# A minibinder on the strands of a DUF1934 protein

The surface covered by the binder was a stretch of β-strands and loops, with aromatic and aliphatic side chains bordered by glutamates. It belonged to a DUF1934 domain-containing protein from *Ferroacidibacillus organovorans*, and the 78-residue minibinder met it with two helices and their connecting loop. All structures and binding effects here were predicted by a model, not observed in experiments.

Target sequence: MERERAGTIRIVSGELDTKAPARIRMRGSLYQASYHEPEENFAQTETTVTFSLTRRPFIRVERVGGVRASYDFELEQTTDGFYDFPEGKIELRVYTSTLAVFVTNQGIQAEIVASMVMHGVDEHPLTIAIELDFEP

Starting binder: SSLSEEKLEELEEEIERAFENMPIYVKFFMRFFGSVPPDDEEREEYAEKVEEKFEEVVEEFVERKMEEFEEELEEEEE

Computed backbone of the complex, before any changes:
């Protein structure tokens, strides 16, 4: 049974500090938060963060709009992703060294430490903190 | 011919637009993937490598468009 509620999402990663109202869909151990990117440069982009909280948890980030992107964080795994723009596609590989997810009746907090590689470019660190707050 | 001149102009405009838009896609990429320590030099070095990769992808796009243009010209000569 799928439930839907409103909330707020905040994502912090390096210089990124995005806070936005979110639509939250919940089905079993699956939570999905969708929001519009607030930055003018990519104002038409909708981002969906999926928290799959089974025995093998993962977090997926998907973006649709001016670019299309999808990438997964799965503890101690290398996962494939992509970043598409009209002129081409960049394939990504992501290795996740830390994936901590805490769920309460008030929301979800997650911390991700990962590294990301695109072909021809050195491995680059990613540190992401996500706070999803359910509206009462 | 005037047809090939029109198609060449369209190709040149498409190429120009691809390079005009590339910095926007790089900025968006760096916003989400450019998480580095607060060291402006390291971030700038990464940004330069990212930009080089995007340039490679756009250049491959240009090559495909140039090949399509040449194929269209050959078909029209028949």
């Amino acid at each position: 049974m799928e439930r839907e509620r409103a909330g707020t999402i905040r994502i912090v990663s390096g210089e990124l500090d995005t806070k936005a109202p979110a639509r939250i869909r919940m089905r079993g151990s699956l939570y999905q938060a969708s929001y519009h990117e607030p930055e003018e440069n990519f104002a038409q982009t909708e981002t969906t963060v999926t928290f799959s909280l089974t025995r093998r948890p993962f977090i997926r980030v998907e973006r649709v709009g001016g670019v299309r992107a999808s990438y997964d964080f799965e503890l101690e795994q290398t996962t494939d992703g992509f970043y598409d723009f009209p002129e081409g596609k960049i394939e990504l590989r992501v290795y996740t060294s830390t994936l901590a997810v805490f769920v309460t009746n008030q929301g979800i907090q997650a911390e991700i430490v990962a590294s990301m590689v695109m072909h021809g470019v050195d491995e680059h660190p990613l540190t992401i903190a996500i706070e999803l707050d359910f509206e009462p | 011919s005037s047809l090939s001149e029109e198609k060449l102009e369209e190709l040149e405009e498409e190429i120009e637009r691809a390079f005009e838009n590339m910095p926007i896609y790089v900025k968006f990429f760096m916003r989400f993937f450019g998480s580095v320590p607060p060291d402006d030099e390291e971030r700038e070095e990464y940004a330069e490598k990212v930009e080089e990769k995007f340039e490679e992808v756009v250049e491959e796009f240009v090559e495909r468009k140039m090949e399509e243009f040449e194929e269209e010209l050959e078909e029209e000569e028949e």

Each step changed the reference, meaning the best binder so far, initially the starting design.

## Step 1

With Arg31→Gln/Phe54→Lys/Phe61→Lys, predicted binding came out far weaker than for the reference. Arg31 had formed a salt bridge with target Glu39, Phe54 had rested on target Tyr83, Phe85 and Ile90, and Phe61 on target Glu87. The variant could not be placed reliably; lysine's charge plausibly suited the hydrophobic patch at position 54 poorly.

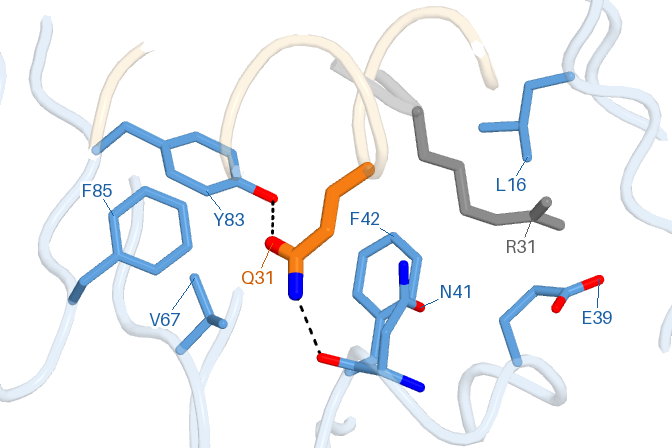
Arg31→Gln near target Leu16 and Glu39, with the old side chain gray, the new one orange and target residues blue. Each close-up shows one of several predicted models, with close polar atoms joined by dashes; a bond that most other predictions lack is treated as absent in the text.

## Step 2

The predicted outcome of Ser35→Pro/Val36→Asn/Phe61→Trp was a more stable complex. In the binder's loop, position 35 shifted from target Leu126 to His124, while position 36 left His124 and hydrogen-bonded to the backbone of target Thr127. Trp61 kept the contact with target Glu87. A stiffer loop and the new bond may have helped, though neither was isolated. All three changes entered the reference.

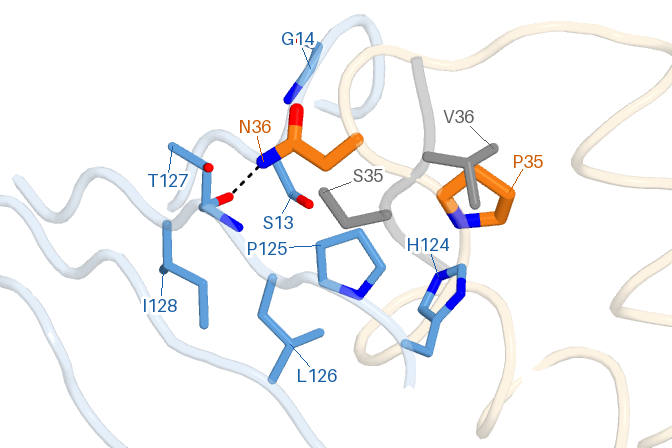
Ser35→Pro/Val36→Asn beside target His124, Leu126 and Thr127.

## Step 3

The Phe29→Met/Arg43→Met/Lys49→Asn variant was dropped, predicted to bind far worse. On the first helix, Met29 still touched target Tyr83 and Met118 but lost Leu92, Met116 and the backbone hydrogen bond to Tyr83. Asn49 traded a salt bridge with target Asp122 for contact with Val121. Either set of losses could have mattered; position 43 had no lasting partner before or after.

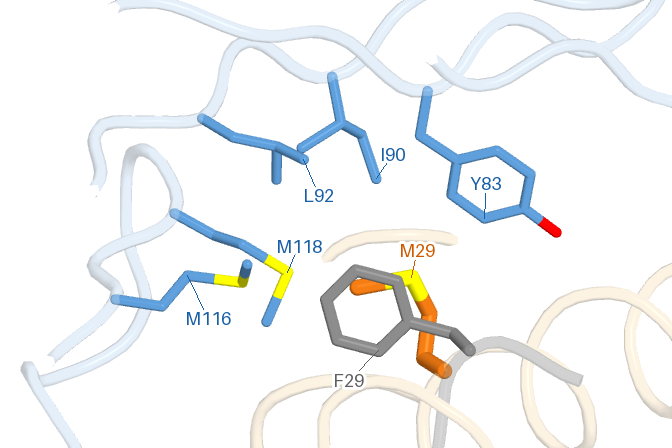
Phe29→Met among target Tyr83, Leu92, Met116 and Met118.

## Step 4

What happened to modelled binding with Arg31→Leu/Phe32→Met/Arg43→Lys was that it fell sharply. Arg31 had paired with target Glu39, and Phe32 had lain against target Arg63. No dependable arrangement emerged, but leucine could not supply the charge, nor methionine a flat face for arginine.

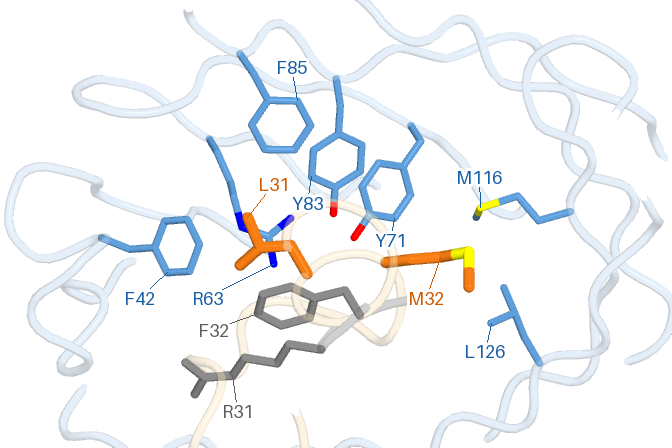
Arg31→Leu/Phe32→Met with target Phe42, Arg63 and Tyr83.

## Step 5

Given Phe29→Tyr/Tyr46→Ile/Phe54→Met, the model expected greatly diminished binding. All three original rings had met hydrophobic groups, Tyr46 lying against target Val121 and His124. The new contacts were uncertain, although burying a hydroxyl at position 29, near target Leu92 and Met116, might have been costly.

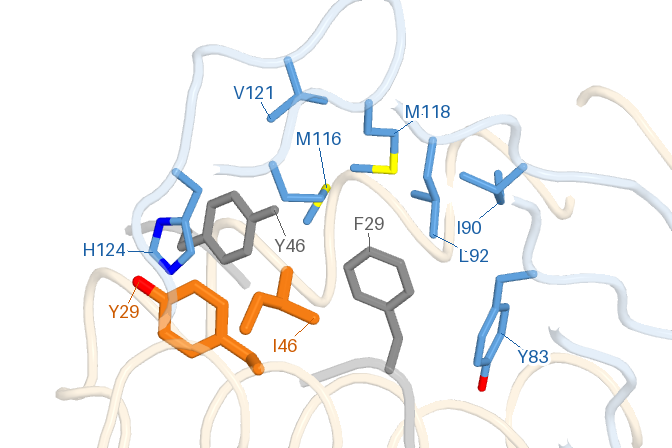
Phe29→Tyr/Tyr46→Ile laid onto the earlier pose, near target Leu92, Met116 and His124.

## Step 6

Per the model, binding after Arg31→Tyr/Phe32→His moved steeply downward. These were again the partners of target Glu39 and Arg63, and again the binder's placement was unresolved. Removing the positive charge and making the neighbouring ring more polar were both possible causes.

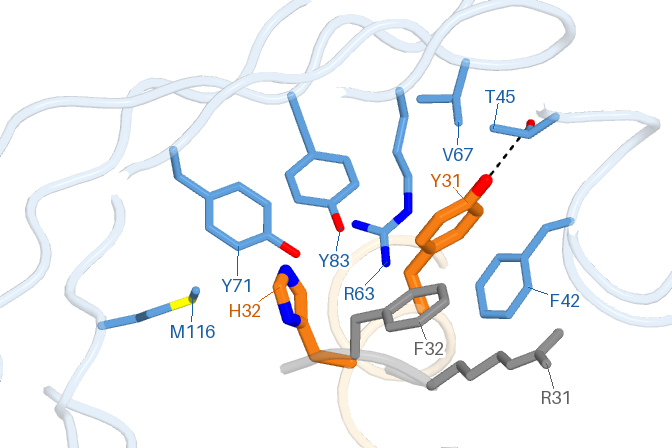
Arg31→Tyr/Phe32→His with target Phe42, Arg63 and Val67.

## Step 7

With Met30→Arg/Lys49→Gln/Phe54→Leu, computed binding came out much weaker. Met30 had made no consistent contact, whereas Lys49 had paired with target Asp122 and Phe54 had covered the patch around target Phe85. Glutamine could not preserve the salt bridge, but without a trustworthy structure the cause stayed open.

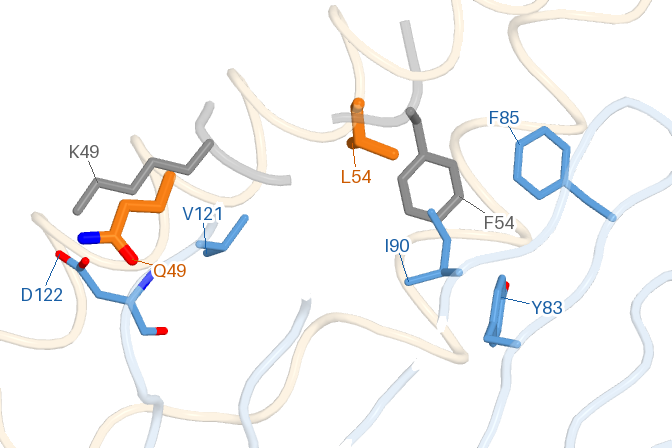
Lys49→Gln/Phe54→Leu overlaid on the earlier pose, with target Phe85, Ile90 and Asp122.

## Step 8

The predicted outcome of Tyr25→His/Phe33→Ala/Asn36→Tyr was a severely destabilized complex. Tyr25 had touched target Val67, Phe85 and Pro86; Phe33 had nestled among target Tyr71, Leu92, Met116 and Leu126; Asn36 had bonded to target Thr127. The replacements could not be located confidently, but alanine probably left Phe33's hydrophobic site underfilled.

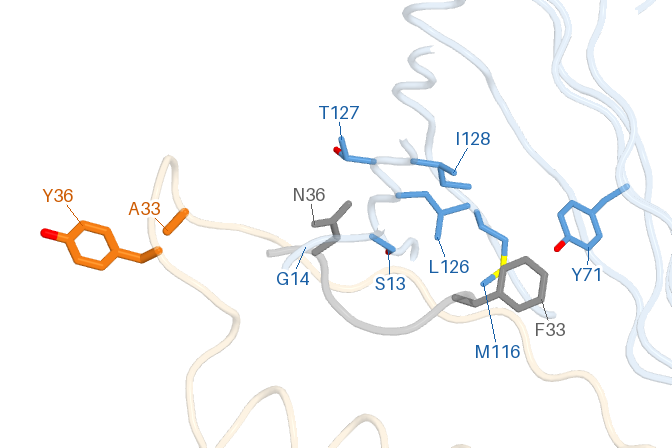
Phe33→Ala/Asn36→Tyr laid onto the earlier pose, beside target Tyr71, Leu126 and Thr127.

## Step 9

The Ala18→Leu/Phe54→Asn variant was discarded, with far poorer predicted binding. Ala18 had sat against target Glu87, where leucine might have been crowded, while asparagine offered a polar amide to the greasy patch around target Phe85. No convincing complex was available to separate these explanations.

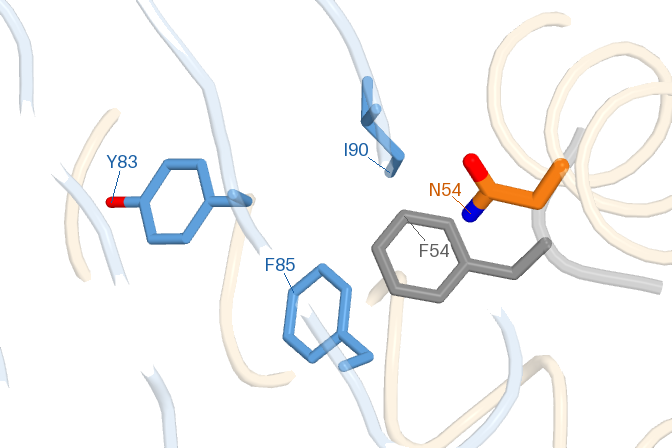
Phe54→Asn with target Tyr83, Phe85 and Ile90.

## Step 10

With Phe33→Glu/Val50→Ala/Lys53→Gln, expected binding went down a long way. On the second helix, Val50 had touched target Met118, and Lys53 target Ile90. The new geometry was unclear, but a carboxylate in Phe33's nonpolar site would probably have paid heavily for shedding water.

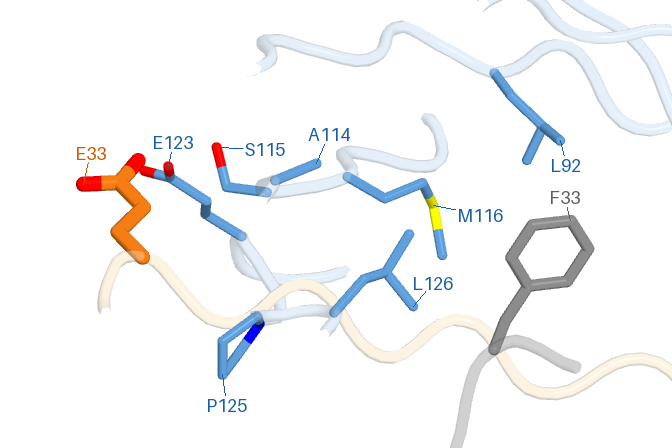
Phe33→Glu superimposed on the earlier pose, among target Leu92, Met116 and Leu126.

## Step 11

Given Ala18→Gly/Tyr25→Glu/Arg31→Tyr, the model anticipated much reduced binding. It found no settled fit. Glycine may have loosened the first helix, glutamate replaced a ring that had covered target Phe85 and Pro86, and tyrosine could not form Arg31's salt bridge to target Glu39.

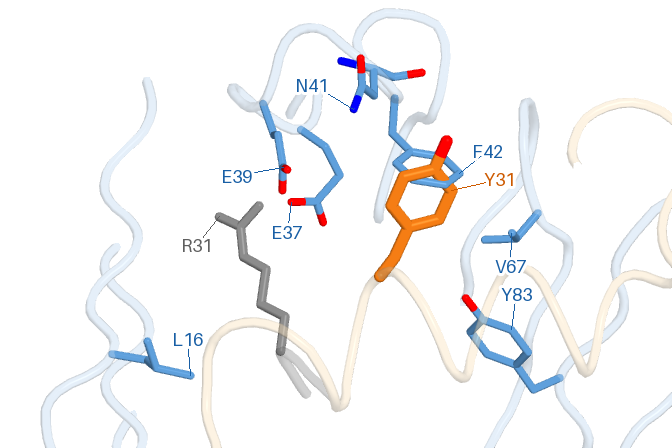
Arg31→Tyr laid onto the earlier pose, near target Leu16, Glu37 and Glu39.

## Step 12

According to the model, binding after Phe33→Asn/Arg43→Glu moved far below the reference. Arg43 had lacked a stable partner, so suspicion fell on putting an amide where Phe33 had met target Leu92 and Met116. The variant's position was doubtful, however, and the charge reversal could also have contributed.

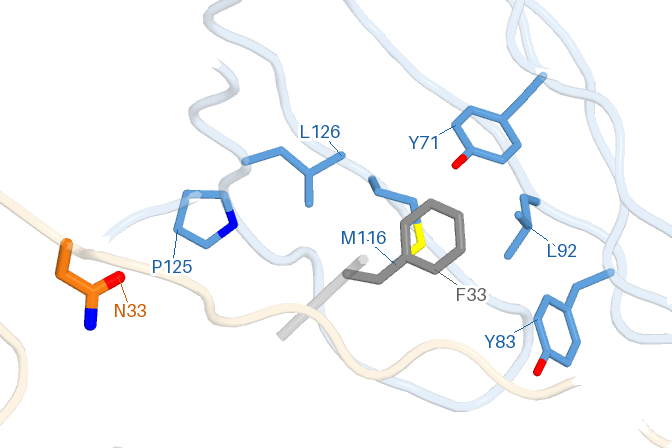
Phe33→Asn overlaid on the earlier pose, among target Tyr71, Leu92 and Met116.

## Step 13

With Phe28→Leu/Phe29→Ser, predicted binding came out weaker. Leu28 kept target Val67 but lost Glu37 and Phe42. Ser29 touched only target Tyr83, without the backbone hydrogen bond. The binder's Phe33 picked up target Tyr83 and Met118, perhaps partly compensating for the missing rings.

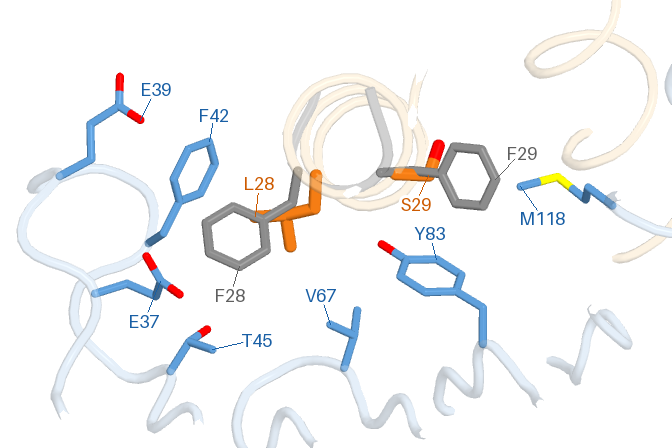
Phe28→Leu/Phe29→Ser with target Phe42, Val67 and Tyr83.

## Step 14

The computed outcome of Tyr25→Val/Tyr46→Leu was a much less stable complex. Val25 retained target Phe85 and the backbone hydrogen bond to Tyr83, but lost Val67 and Pro86. Leu46 held target His124 but lost Val121. Hydrophobic character alone apparently could not replace the tyrosines' reach.

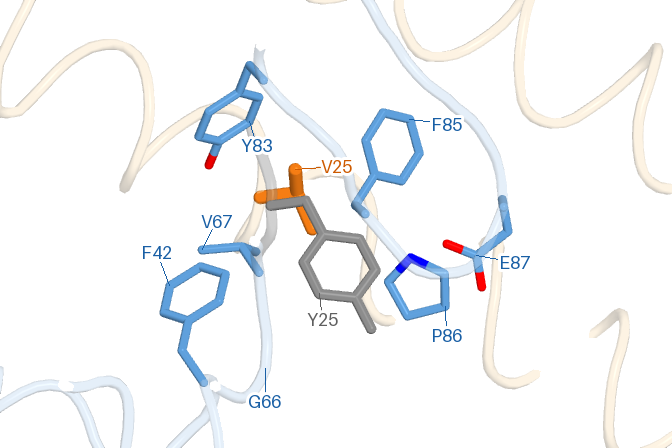
Tyr25→Val beside target Val67, Phe85 and Pro86.

## Step 15

The Phe32→Trp/Phe54→Ile variant was a keeper, predicted to bind better. Trp32 kept target Arg63, added Val67, Ala69 and Tyr83, and made a backbone hydrogen bond with target Ser13. Ile54 retained only target Phe85, giving up Tyr83 and Ile90. The broader indole plausibly outweighed that loss, though neither change was tried alone. Both were carried into the reference.

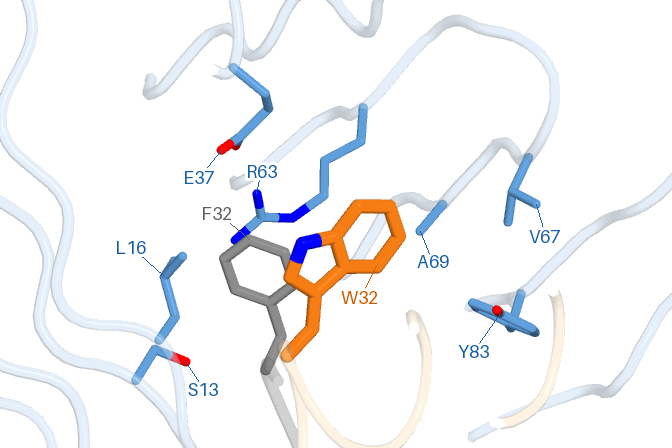
Phe32→Trp among target Ser13, Arg63, Val67 and Tyr83.

## Step 16

What happened to predicted binding with Ile24→Pro/Tyr46→Ser/Lys53→Phe was a large drop. Lys53 had touched target Ile90 and Met118 and hydrogen-bonded to the backbone of His119, a bond a phenyl ring could not make. Serine lacked Tyr46's reach, and proline may have distorted the first helix. No reliable structure confirmed these possibilities.

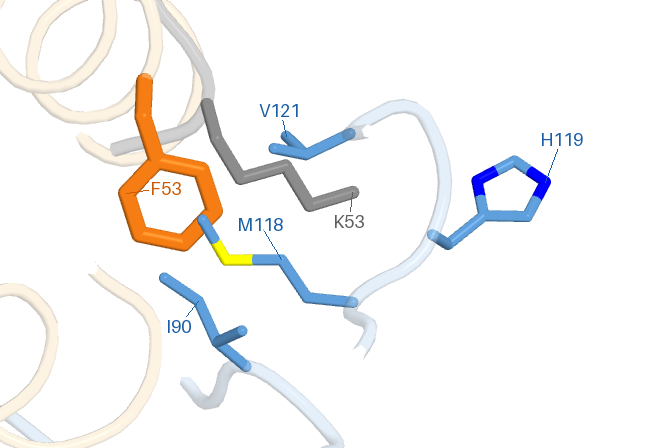
Lys53→Phe laid onto the earlier pose, near target Ile90, Met118 and His119.

## Step 17

Given Glu13→Arg/Lys53→Ile/Val58→Ile, the model expected essentially unaltered binding. Binder position 13 stayed without a regular partner. Ile53 kept target Ile90 and Met118 and exchanged the His119 bond for contact with Val121, while Ile58 settled more firmly on target Phe85. Gains and losses may have cancelled, and the reference stood.

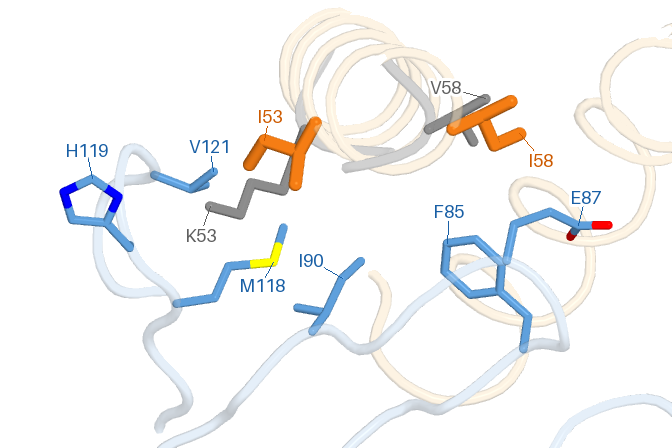
Lys53→Ile/Val58→Ile with target Phe85, Ile90, His119 and Val121.

## What this target wanted

The best design came from step 15. It carried Phe32→Trp/Ser35→Pro/Val36→Asn/Phe54→Ile/Phe61→Trp and was predicted to bind far better than the start, with a confidently modelled interface.

Final binder: SSLSEEKLEELEEEIERAFENMPIYVKFFMRWFGPNPPDDEEREEYAEKVEEKIEEVVEEWVERKMEEFEEELEEEEE

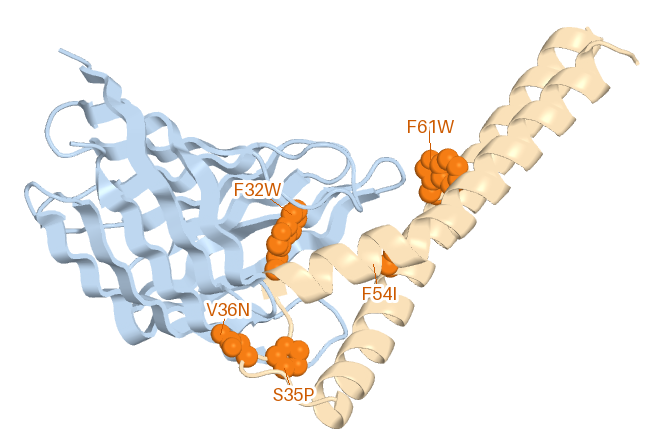
The final complex, with the target pale blue, the binder pale orange and side chains differing from the start as orange spheres.

The predictions favored an aromatic face on the binder's first helix: Tyr25 over target Phe85 and Pro86, Phe28 against target Phe42, Phe29 and Phe33 on target Leu92 and Met116, and Trp32 spanning target Arg63 and Tyr83. Beside them, Arg31 supplied a positive partner for target Glu39.

In the loop, they favored Pro35 and Asn36, although Asn36 ended against target Gly14 rather than Thr127. On the second helix, they favored Tyr46 by target Val121 and His124, a hydrophobic residue at 54 by target Phe85, and a ring at 61 by target Glu87. Position 53 accommodated lysine or, alongside other changes, isoleucine.

Because changes always came in groups, these preferences remained inferences. The predictions argued most consistently against shrinking the first helix's rings or Tyr46, removing the charge at 31, and putting polar or charged side chains at 33 or 54.